# Nanobody variants against a bacterial nuclease domain

The target is a bacterial Phage-Barnase-EndoU-ColicinE5/D-RelE like nuclease 3 domain-containing protein.

Target sequence: MVTDILPENILFEVEDVFGKKVRTTKSYWQKIKTDKHRELKFEFQDVIRTLQNPDEVNLSVRDKYIRLFFKNFERETLIVLVKYLNDHGFVVTVYQTTKAKRKGEKLWPK

Starting nanobody, numbered sequentially rather than by an antibody scheme: QLQLVESGGGLVQAGGSLRLSCTASGSTISMGWFRQGPGKEREFVASIFPDTDGTYYADSVKGRFTISRDNAKNTLYLQMNSLKSEDTAVYYCAAESVSSLSAGHDHWGKGTRVTVSS

Folding the sequences together gives this model.
């Protein structure tokens, strides 16, 4: 059996609402999903939806290269953190909460 | 390297209160508290995501403990109220670092001991 997985094990790479390619790997996604203390209820497809059709995107108050993508679902808000280097983004973490303050500068919608 | 320094542990009577502090030397994606009681595995207590103040709590501490953060001081707090003997443990500050790009908590403090007496 040939393993078709590259060293990075790319799970997805999609364009976000800013036209930048954003990716994560299978191994990184597994670390996020297996963090039981976060109890993430969402799948990577929900992350893609959030990147491509967010309700709001804000600049991080902690790191000017990080943007927070917010998408409201029935009971909770999904937050996807993307760190950008040049024209590419990397999913840094994903979590959900019922109480998400909007602290940083709003970048989307315009 | 990201450094985490805990303080505030001590001896307290059941029903009492205690506040733990943890100062971080750099930027974090998330910060949290874990604890390890005698003869037990390390367990999650609470976490916070600084950019949104989103919080998570273990069921055993909900309603009694409050996690918070002072962004200006880069300091994490855990307010522990209505303490029980079961809360006796070494409490560890943990953080997910921006620079590591690793999921989960990859930086740990040395811990601060909390003893709850009857």

Every structure and binding outcome here comes from prediction, and none has been measured.

## The target helix at Tyr28 and Lys31

Binder Ser30 has no steady partner, while binder Ala103 rests against target Tyr28, Lys31 and Ile32. Do the swaps Ser30Arg and Ala103Phe weaken or strengthen binding?

They are predicted to strengthen it, and this candidate becomes the baseline, the design to beat. Arg30 forms a salt bridge with target Asp35, despite the nearby positive charge of target Arg38. Phe103 lies against target Tyr28 and Lys31, and the backbone of binder Val98 gains a hydrogen bond to target Lys83. The salt bridge may help, but this comparison cannot separate the two swaps.

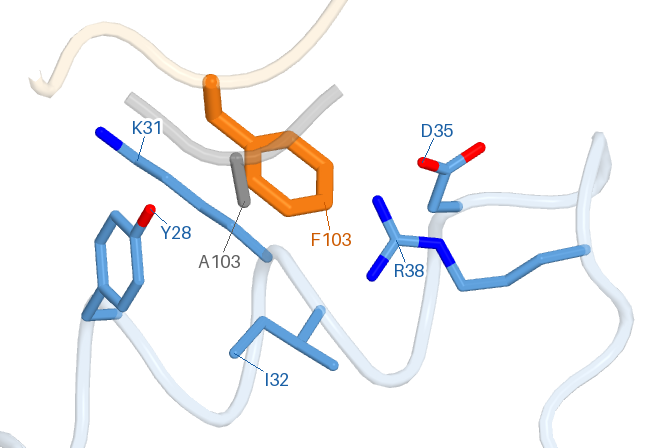
Ala103Phe, with the old side chain in gray, the new one in orange, and target residues including Tyr28, Lys31 and Ile32 in blue. These views use one predicted model apiece and draw its polar contacts as dashes; some don't hold up in repeat predictions, and the text doesn't count them.

## The binder loop around Asp51 and Thr52

Binder Thr52 touches target Phe70 and Ala100, hydrogen-bonds to Tyr95 and pairs backbones with Lys101. Binder Asp53 forms salt bridges with target Lys101 and Lys103, and binder Val98 meets target Asp63 and Lys83. If Thr52Val, Asp53Gly and Val98Phe were the only differences from the baseline, would binding remain the same?

No, predicted binding falls sharply, and the nanobody cannot be placed reliably. Losing a hydroxyl and a negative charge could explain this, though the added bulk at 98 may also matter.

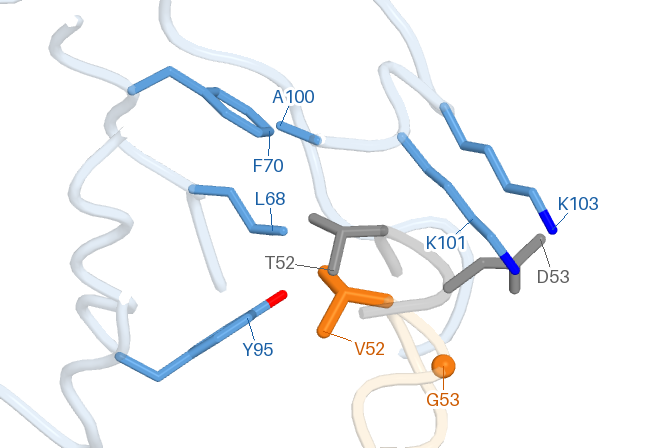
Thr52Val and Asp53Gly beside target Phe70, Tyr95, Lys101 and Lys103.

Binder Asp51 hydrogen-bonds to target Ser60 and the backbone of Val61, and leans on Leu68. Which direction does affinity move with Asp51Lys?

Computed affinity moves steeply downward, with no dependable complex. Lysine is longer, positive and unable to accept hydrogen bonds through its side chain, so it probably suits this loop poorly, especially beside target Arg62.

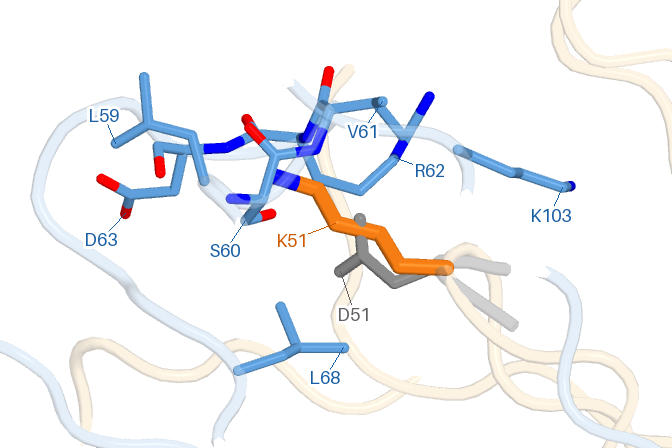
Asp51Lys laid onto the earlier design's pose, near target Ser60, Val61, Arg62 and Leu68.

Binder Thr52 combines a hydrogen bond to target Tyr95 with packing against Phe70 and Ala100. Does the Thr52Ile candidate hold onto the target as well as the baseline?

No, it is expected to hold on far less well, and its position becomes uncertain. Isoleucine keeps threonine's branched shape but trades the hydroxyl for an ethyl group. This lone swap suggests that the site needs the hydrogen bond, the small size or both.

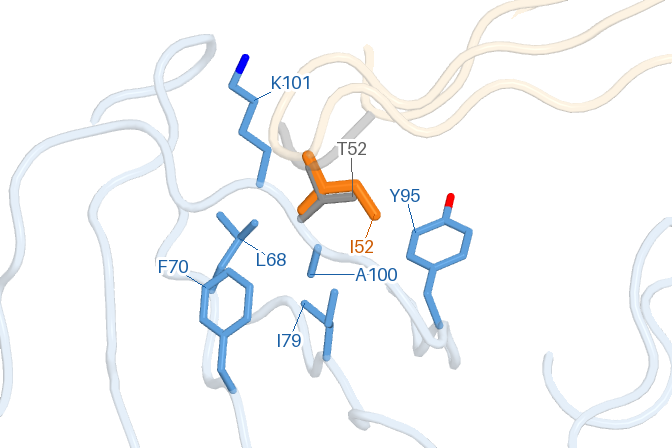
Thr52Ile among target Phe70, Ile79, Tyr95 and Ala100.

Binder Gly26 grazes target Arg62, binder Ser27 touches that arginine and bonds to its backbone, and binder Thr52 bonds to target Tyr95. Do Gly26Trp, Ser27Gln and Thr52Gln together weaken or strengthen binding?

They greatly weaken modelled binding, leaving no trustworthy arrangement to inspect. Glutamine is polar but may be too long to reproduce the bond made by Thr52. The larger residues at 26 and 27 could share the blame.

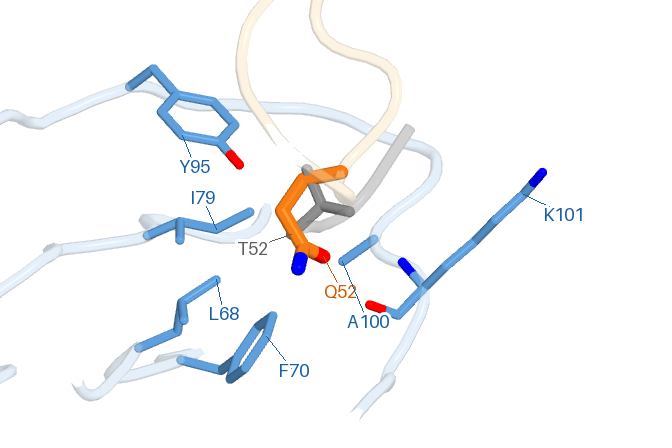
Thr52Gln with target Phe70, Ile79, Tyr95 and Lys101.

Thr52Tyr puts a hydroxyl-bearing ring where threonine meets target Phe70, Tyr95 and Ala100. If this were the only change, would binding remain the same?

No, it is predicted to drop a long way, with no convincing fit. Tyrosine holds its hydroxyl much farther from the backbone, and its ring probably crowds the site. A hydroxyl alone does not seem to be enough.

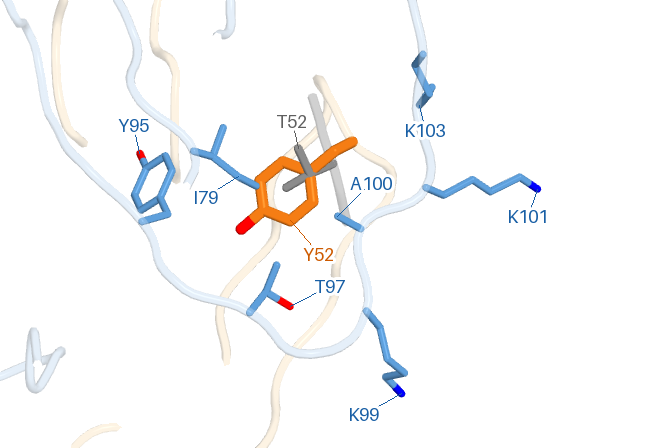
Thr52Tyr near target Ile79, Tyr95, Thr97 and Ala100.

Asp51Trp replaces the small acid that bonds to target Ser60 and Val61 with a double ring. Which way does affinity move?

Far downward in the prediction, which finds no reliable placement. Tryptophan cannot mimic a carboxylate's hydrogen bonds and is likely too large for the space beside target Leu68.

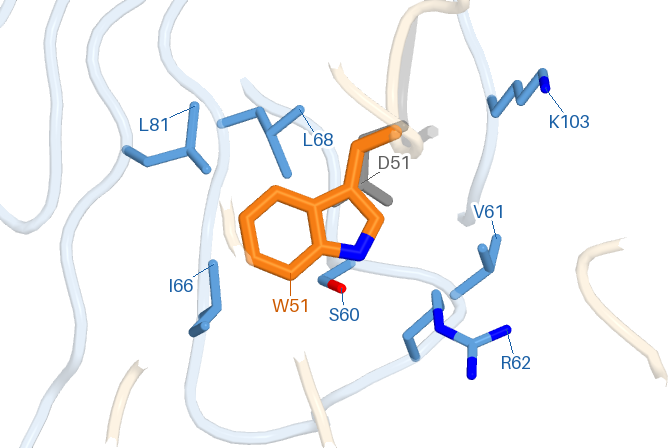
Asp51Trp with target Ser60, Val61, Arg62, Ile66 and Leu68.

## Binder position 103 and the loop from 51 to 54

The baseline still carries just Ser30Arg and Ala103Phe, with the Phe103 ring against target Tyr28 and Lys31. Does a Phe103Gly candidate hold on as well?

Yes, and it is predicted to hold on better, so Gly103 enters the baseline. Its backbone hydrogen-bonds to target Arg38. Binder Leu101 gains packing against target Tyr28, and binder Val98 trades its bond to target Lys83 for packing. The ring apparently fits imperfectly against the helix in this setting, and glycine may let the loop settle more comfortably.

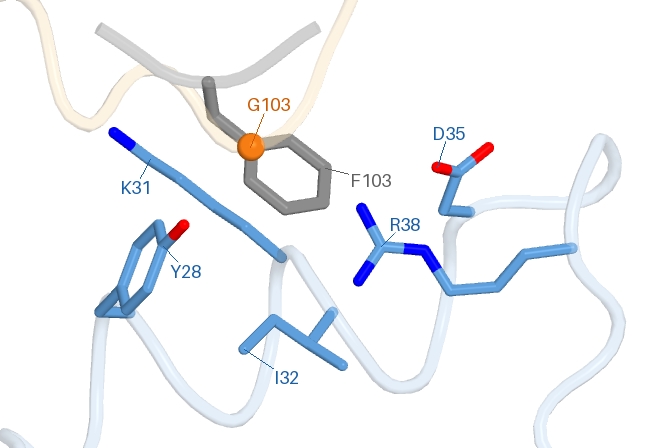
Phe103Gly beside target Tyr28, Lys31 and Arg38.

Binder Asp51 bonds to target Ser60 and Val61, while binder Asp53 pairs with target Lys101 and Lys103. Do Asp51Pro and Asp53Gly weaken or strengthen binding?

They weaken computed binding severely, and no credible complex emerges. Both carboxylates disappear from a positively charged neighborhood, and proline and glycine may also reshape the loop. Neither swap's share can be isolated.

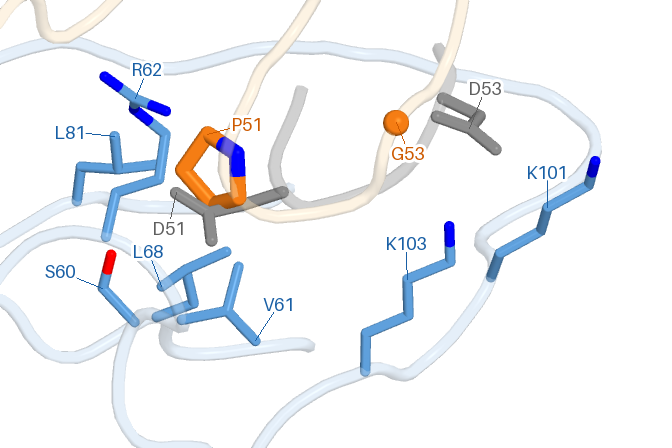
Asp51Pro and Asp53Gly with target Ser60, Val61, Lys101 and Lys103.

Binder Gly54 only brushes target Thr97. If Gly54Ser were the sole difference, would binding remain the same?

Yes, predicted binding stays about level, and the baseline keeps glycine. Ser54 fits against target Tyr95 and Thr97, binder Ile29 and Val98 pick up target Val92 and Asp63 respectively, and the backbone bond of Gly103 moves from target Arg38 to Tyr28. The extra contacts bring no clear benefit.

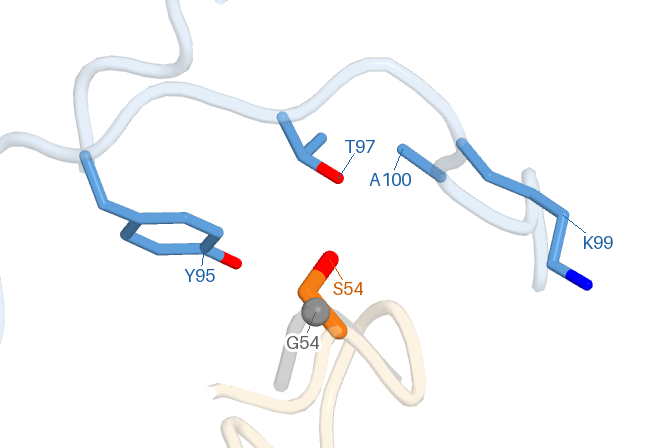
Gly54Ser next to target Tyr95, Thr97, Lys99 and Ala100.

Binder Gly103 reaches target Arg38 through its backbone. Which direction does affinity take with Gly103His?

Modelled affinity goes down. His103 lies against target Lys31, Ile32 and Asp35, but binder Leu101 loses its packing with target Tyr28, and binder Asn74 loses its hydrogen bond to target Arg62. As with the earlier phenylalanine, a ring on the Lys31 side of the site seems to cost more than it contributes.

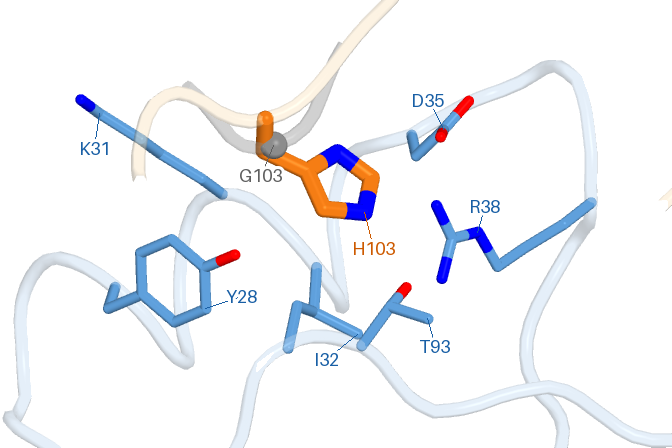
Gly103His with target Tyr28, Lys31, Ile32, Asp35 and Arg38.

## The target strands at Lys83 and Val92

Binder Gly54 skims target Thr97, binder Glu96 forms a salt bridge with target Arg38, and binder Leu101 touches target Tyr28 and Val92. Does a candidate with Gly54Ser, Glu96Met and Leu101Trp hold on as well as before?

Yes, and even better by prediction, so all three swaps are carried forward. Met96 gives up the salt bridge and meets target Val92, Trp101 lies against target Lys83 and Phe90, and Ser54 makes only glancing contacts. Binder Arg30 gains a hydrogen bond to target His37, and the binder backbone at Thr28 gains one to target Arg62. Some contacts lapse, including the bond from Gly103 to target Arg38.

Hydrophobic packing on the strands is a plausible cause. Gly54Ser makes little difference alone, which points toward the other two swaps without distinguishing them.

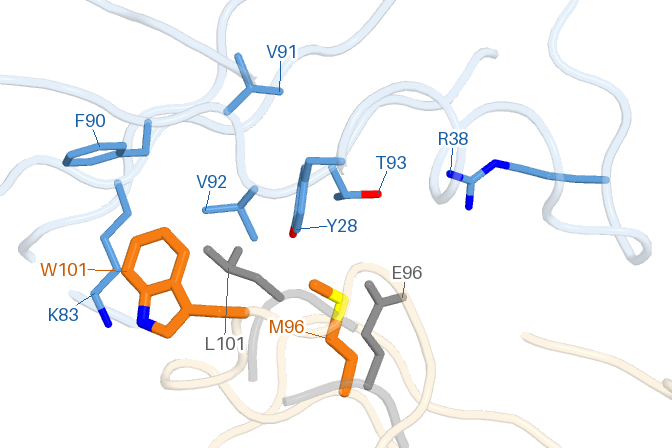
Leu101Trp and Glu96Met among target Tyr28, Arg38, Lys83, Phe90 and Val92.

In this baseline, the backbone of binder Gly103 bonds to target Tyr28. Does Gly103Phe weaken or strengthen binding?

It greatly strengthens predicted binding and joins the baseline. The ring now nestles against target Tyr28, Lys83 and Val92, with no packing on Lys31. Binder Phe34 and Phe44 gain contact with target Lys36, and binder Ser47 bonds to the backbone of target His37.

The ranking of phenylalanine and glycine has therefore reversed. A likely reason is that the preceding swaps open a better site for the ring, since it takes over the Tyr28 and Val92 contacts once made by binder Leu101. A side chain's value can depend on its neighbors.

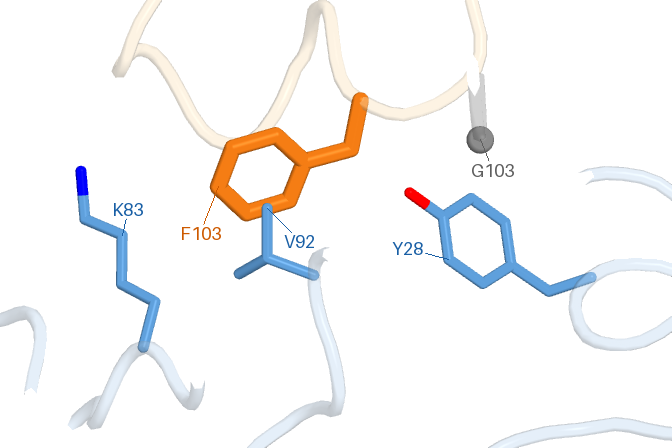
Gly103Phe, with the old binder laid onto the new pose, beside target Tyr28, Lys83 and Val92.

## The target surface at Arg38, Tyr95 and Gln96

Binder Tyr56 rests against target Arg38 and Tyr95 and hydrogen-bonds to the backbone of Gln96. If Tyr56Lys were the only change, would binding remain the same?

No, it is expected to decrease sharply. Lys56 touches target His37 and Arg38 but leaves Tyr95 and Gln96. Binder Thr52 also loses packing with target Ile79 and Tyr95, as does binder Phe34 with target Lys36. Removing the ring probably loosens this whole patch, and a positive charge beside Arg38 may add repulsion.

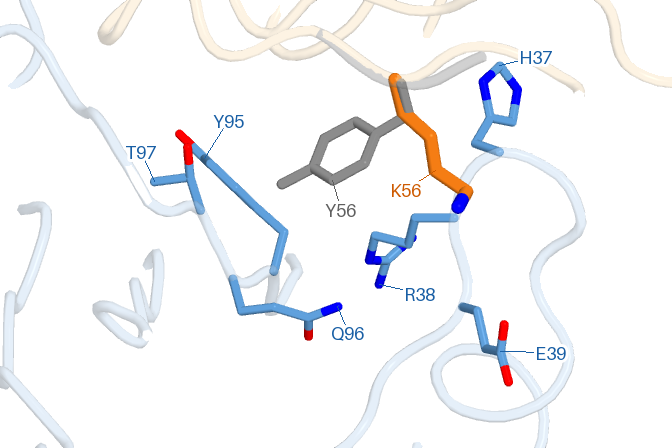
Tyr56Lys near target His37, Arg38, Tyr95 and Gln96.

Tyr56Trp sets a larger aromatic group where tyrosine meets target Arg38, Tyr95 and Gln96. Which way does affinity move?

Downward in the prediction, though less than with lysine. Trp56 touches target Arg38 and Gln96, but the hydrogen bond is gone, and neither it nor binder Thr52 packs against target Tyr95. An aromatic ring seems to do part of the job, with tyrosine's size and hydroxyl supplying the rest.

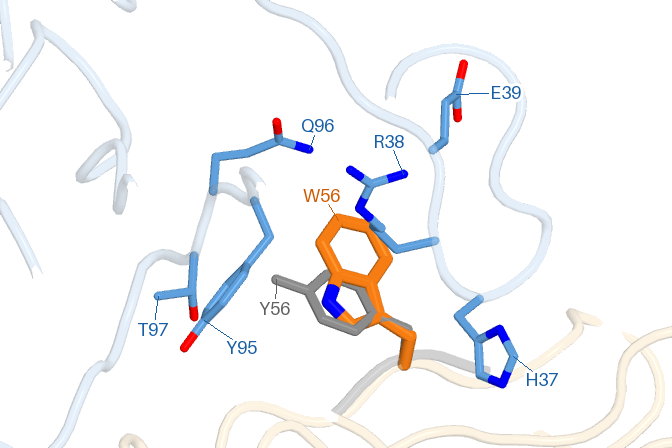
Tyr56Trp near target His37, Arg38, Tyr95 and Gln96.

## The target loop from Ser60 to Arg62

Binder Asp51 still bonds to target Ser60 and Val61, and sits against Arg62 and Leu68. Does the Asp51Leu candidate hold on as well as the baseline?

No, it is modelled as holding on less well. Leu51 keeps the contacts with target Arg62 and Leu68 but loses the hydrogen bonds. Binder Phe49 gains target His37, yet binder Ser27 loses its bond to target Arg62, and binder Ile29 and Val98 part from target Ile66. Leucine's roughly similar shape probably preserves the fit without replacing the polar interactions.

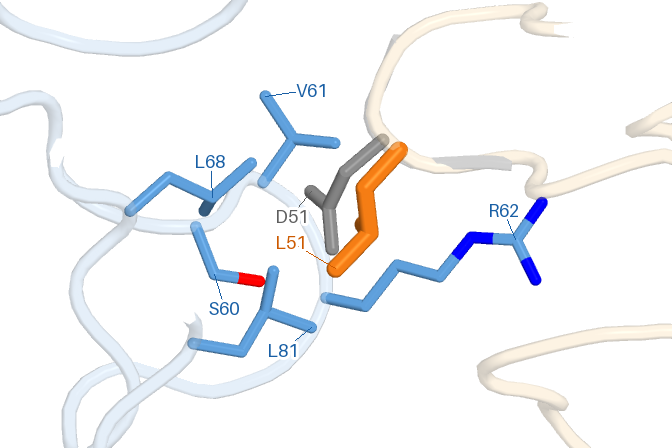
Asp51Leu with target Ser60, Val61, Arg62 and Leu68.

Asp51Gly removes the side chain that engages target Ser60, Val61, Arg62 and Leu68. Does it weaken or strengthen binding?

It weakens predicted binding drastically, and the nanobody has no well-defined position. Glycine fares worse than leucine on the same baseline, which suggests that filling this space matters alongside hydrogen bonding. Added loop flexibility may also hurt.

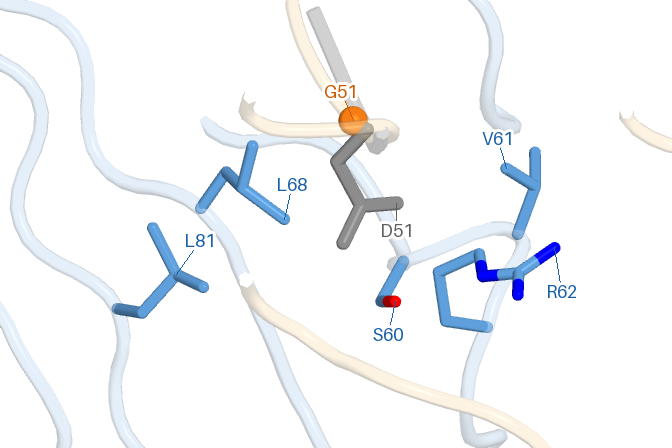
Asp51Gly laid onto the earlier design's pose, near target Ser60, Val61, Arg62 and Leu68.

## The whole interface

The best candidate carries Ser30Arg, Gly54Ser, Glu96Met, Leu101Trp and Ala103Phe relative to the start. It is predicted to bind far better, with a confidently modelled interface.

Its sequence: QLQLVESGGGLVQAGGSLRLSCTASGSTIRMGWFRQGPGKEREFVASIFPDTDSTYYADSVKGRFTISRDNAKNTLYLQMNSLKSEDTAVYYCAAMSVSSWSFGHDHWGKGTRVTVSS

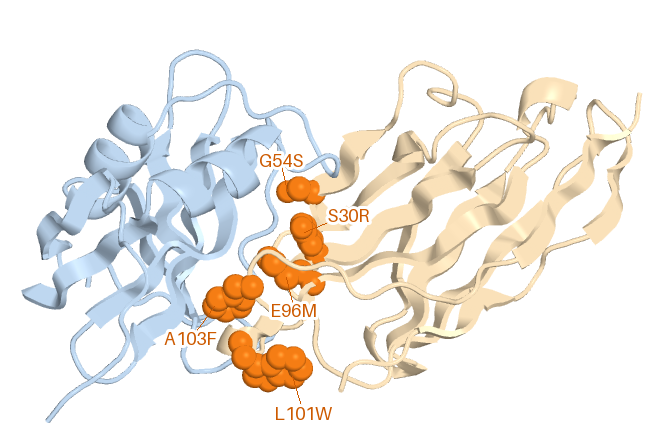
The whole final complex, with the target in pale blue, the binder in pale orange and side chains that differ from the start as orange spheres.

What does this target want from a binder? The predictions favor short polar residues at binder positions 51 and 52: aspartate for target Ser60 and Val61, and threonine for target Tyr95. They also favor tyrosine at 56, with its ring against target Arg38 and Tyr95 and its hydroxyl bonded to Gln96. Binder Asp53 complements target Lys101 and Lys103, and binder Arg30 complements target Asp35, though neither is tested alone.

Phenylalanine at 103 is favored when it can reach target Tyr28, Lys83 and Val92, as it does in the design carrying Met96 and Trp101. Those two are not among the best candidate's steady contacts, so any help they give may be indirect.

The predictions disfavor enlarging Thr52, making position 51 positive, bulky, nonpolar or empty, putting lysine or tryptophan at 56, and pressing a ring at 103 against target Lys31.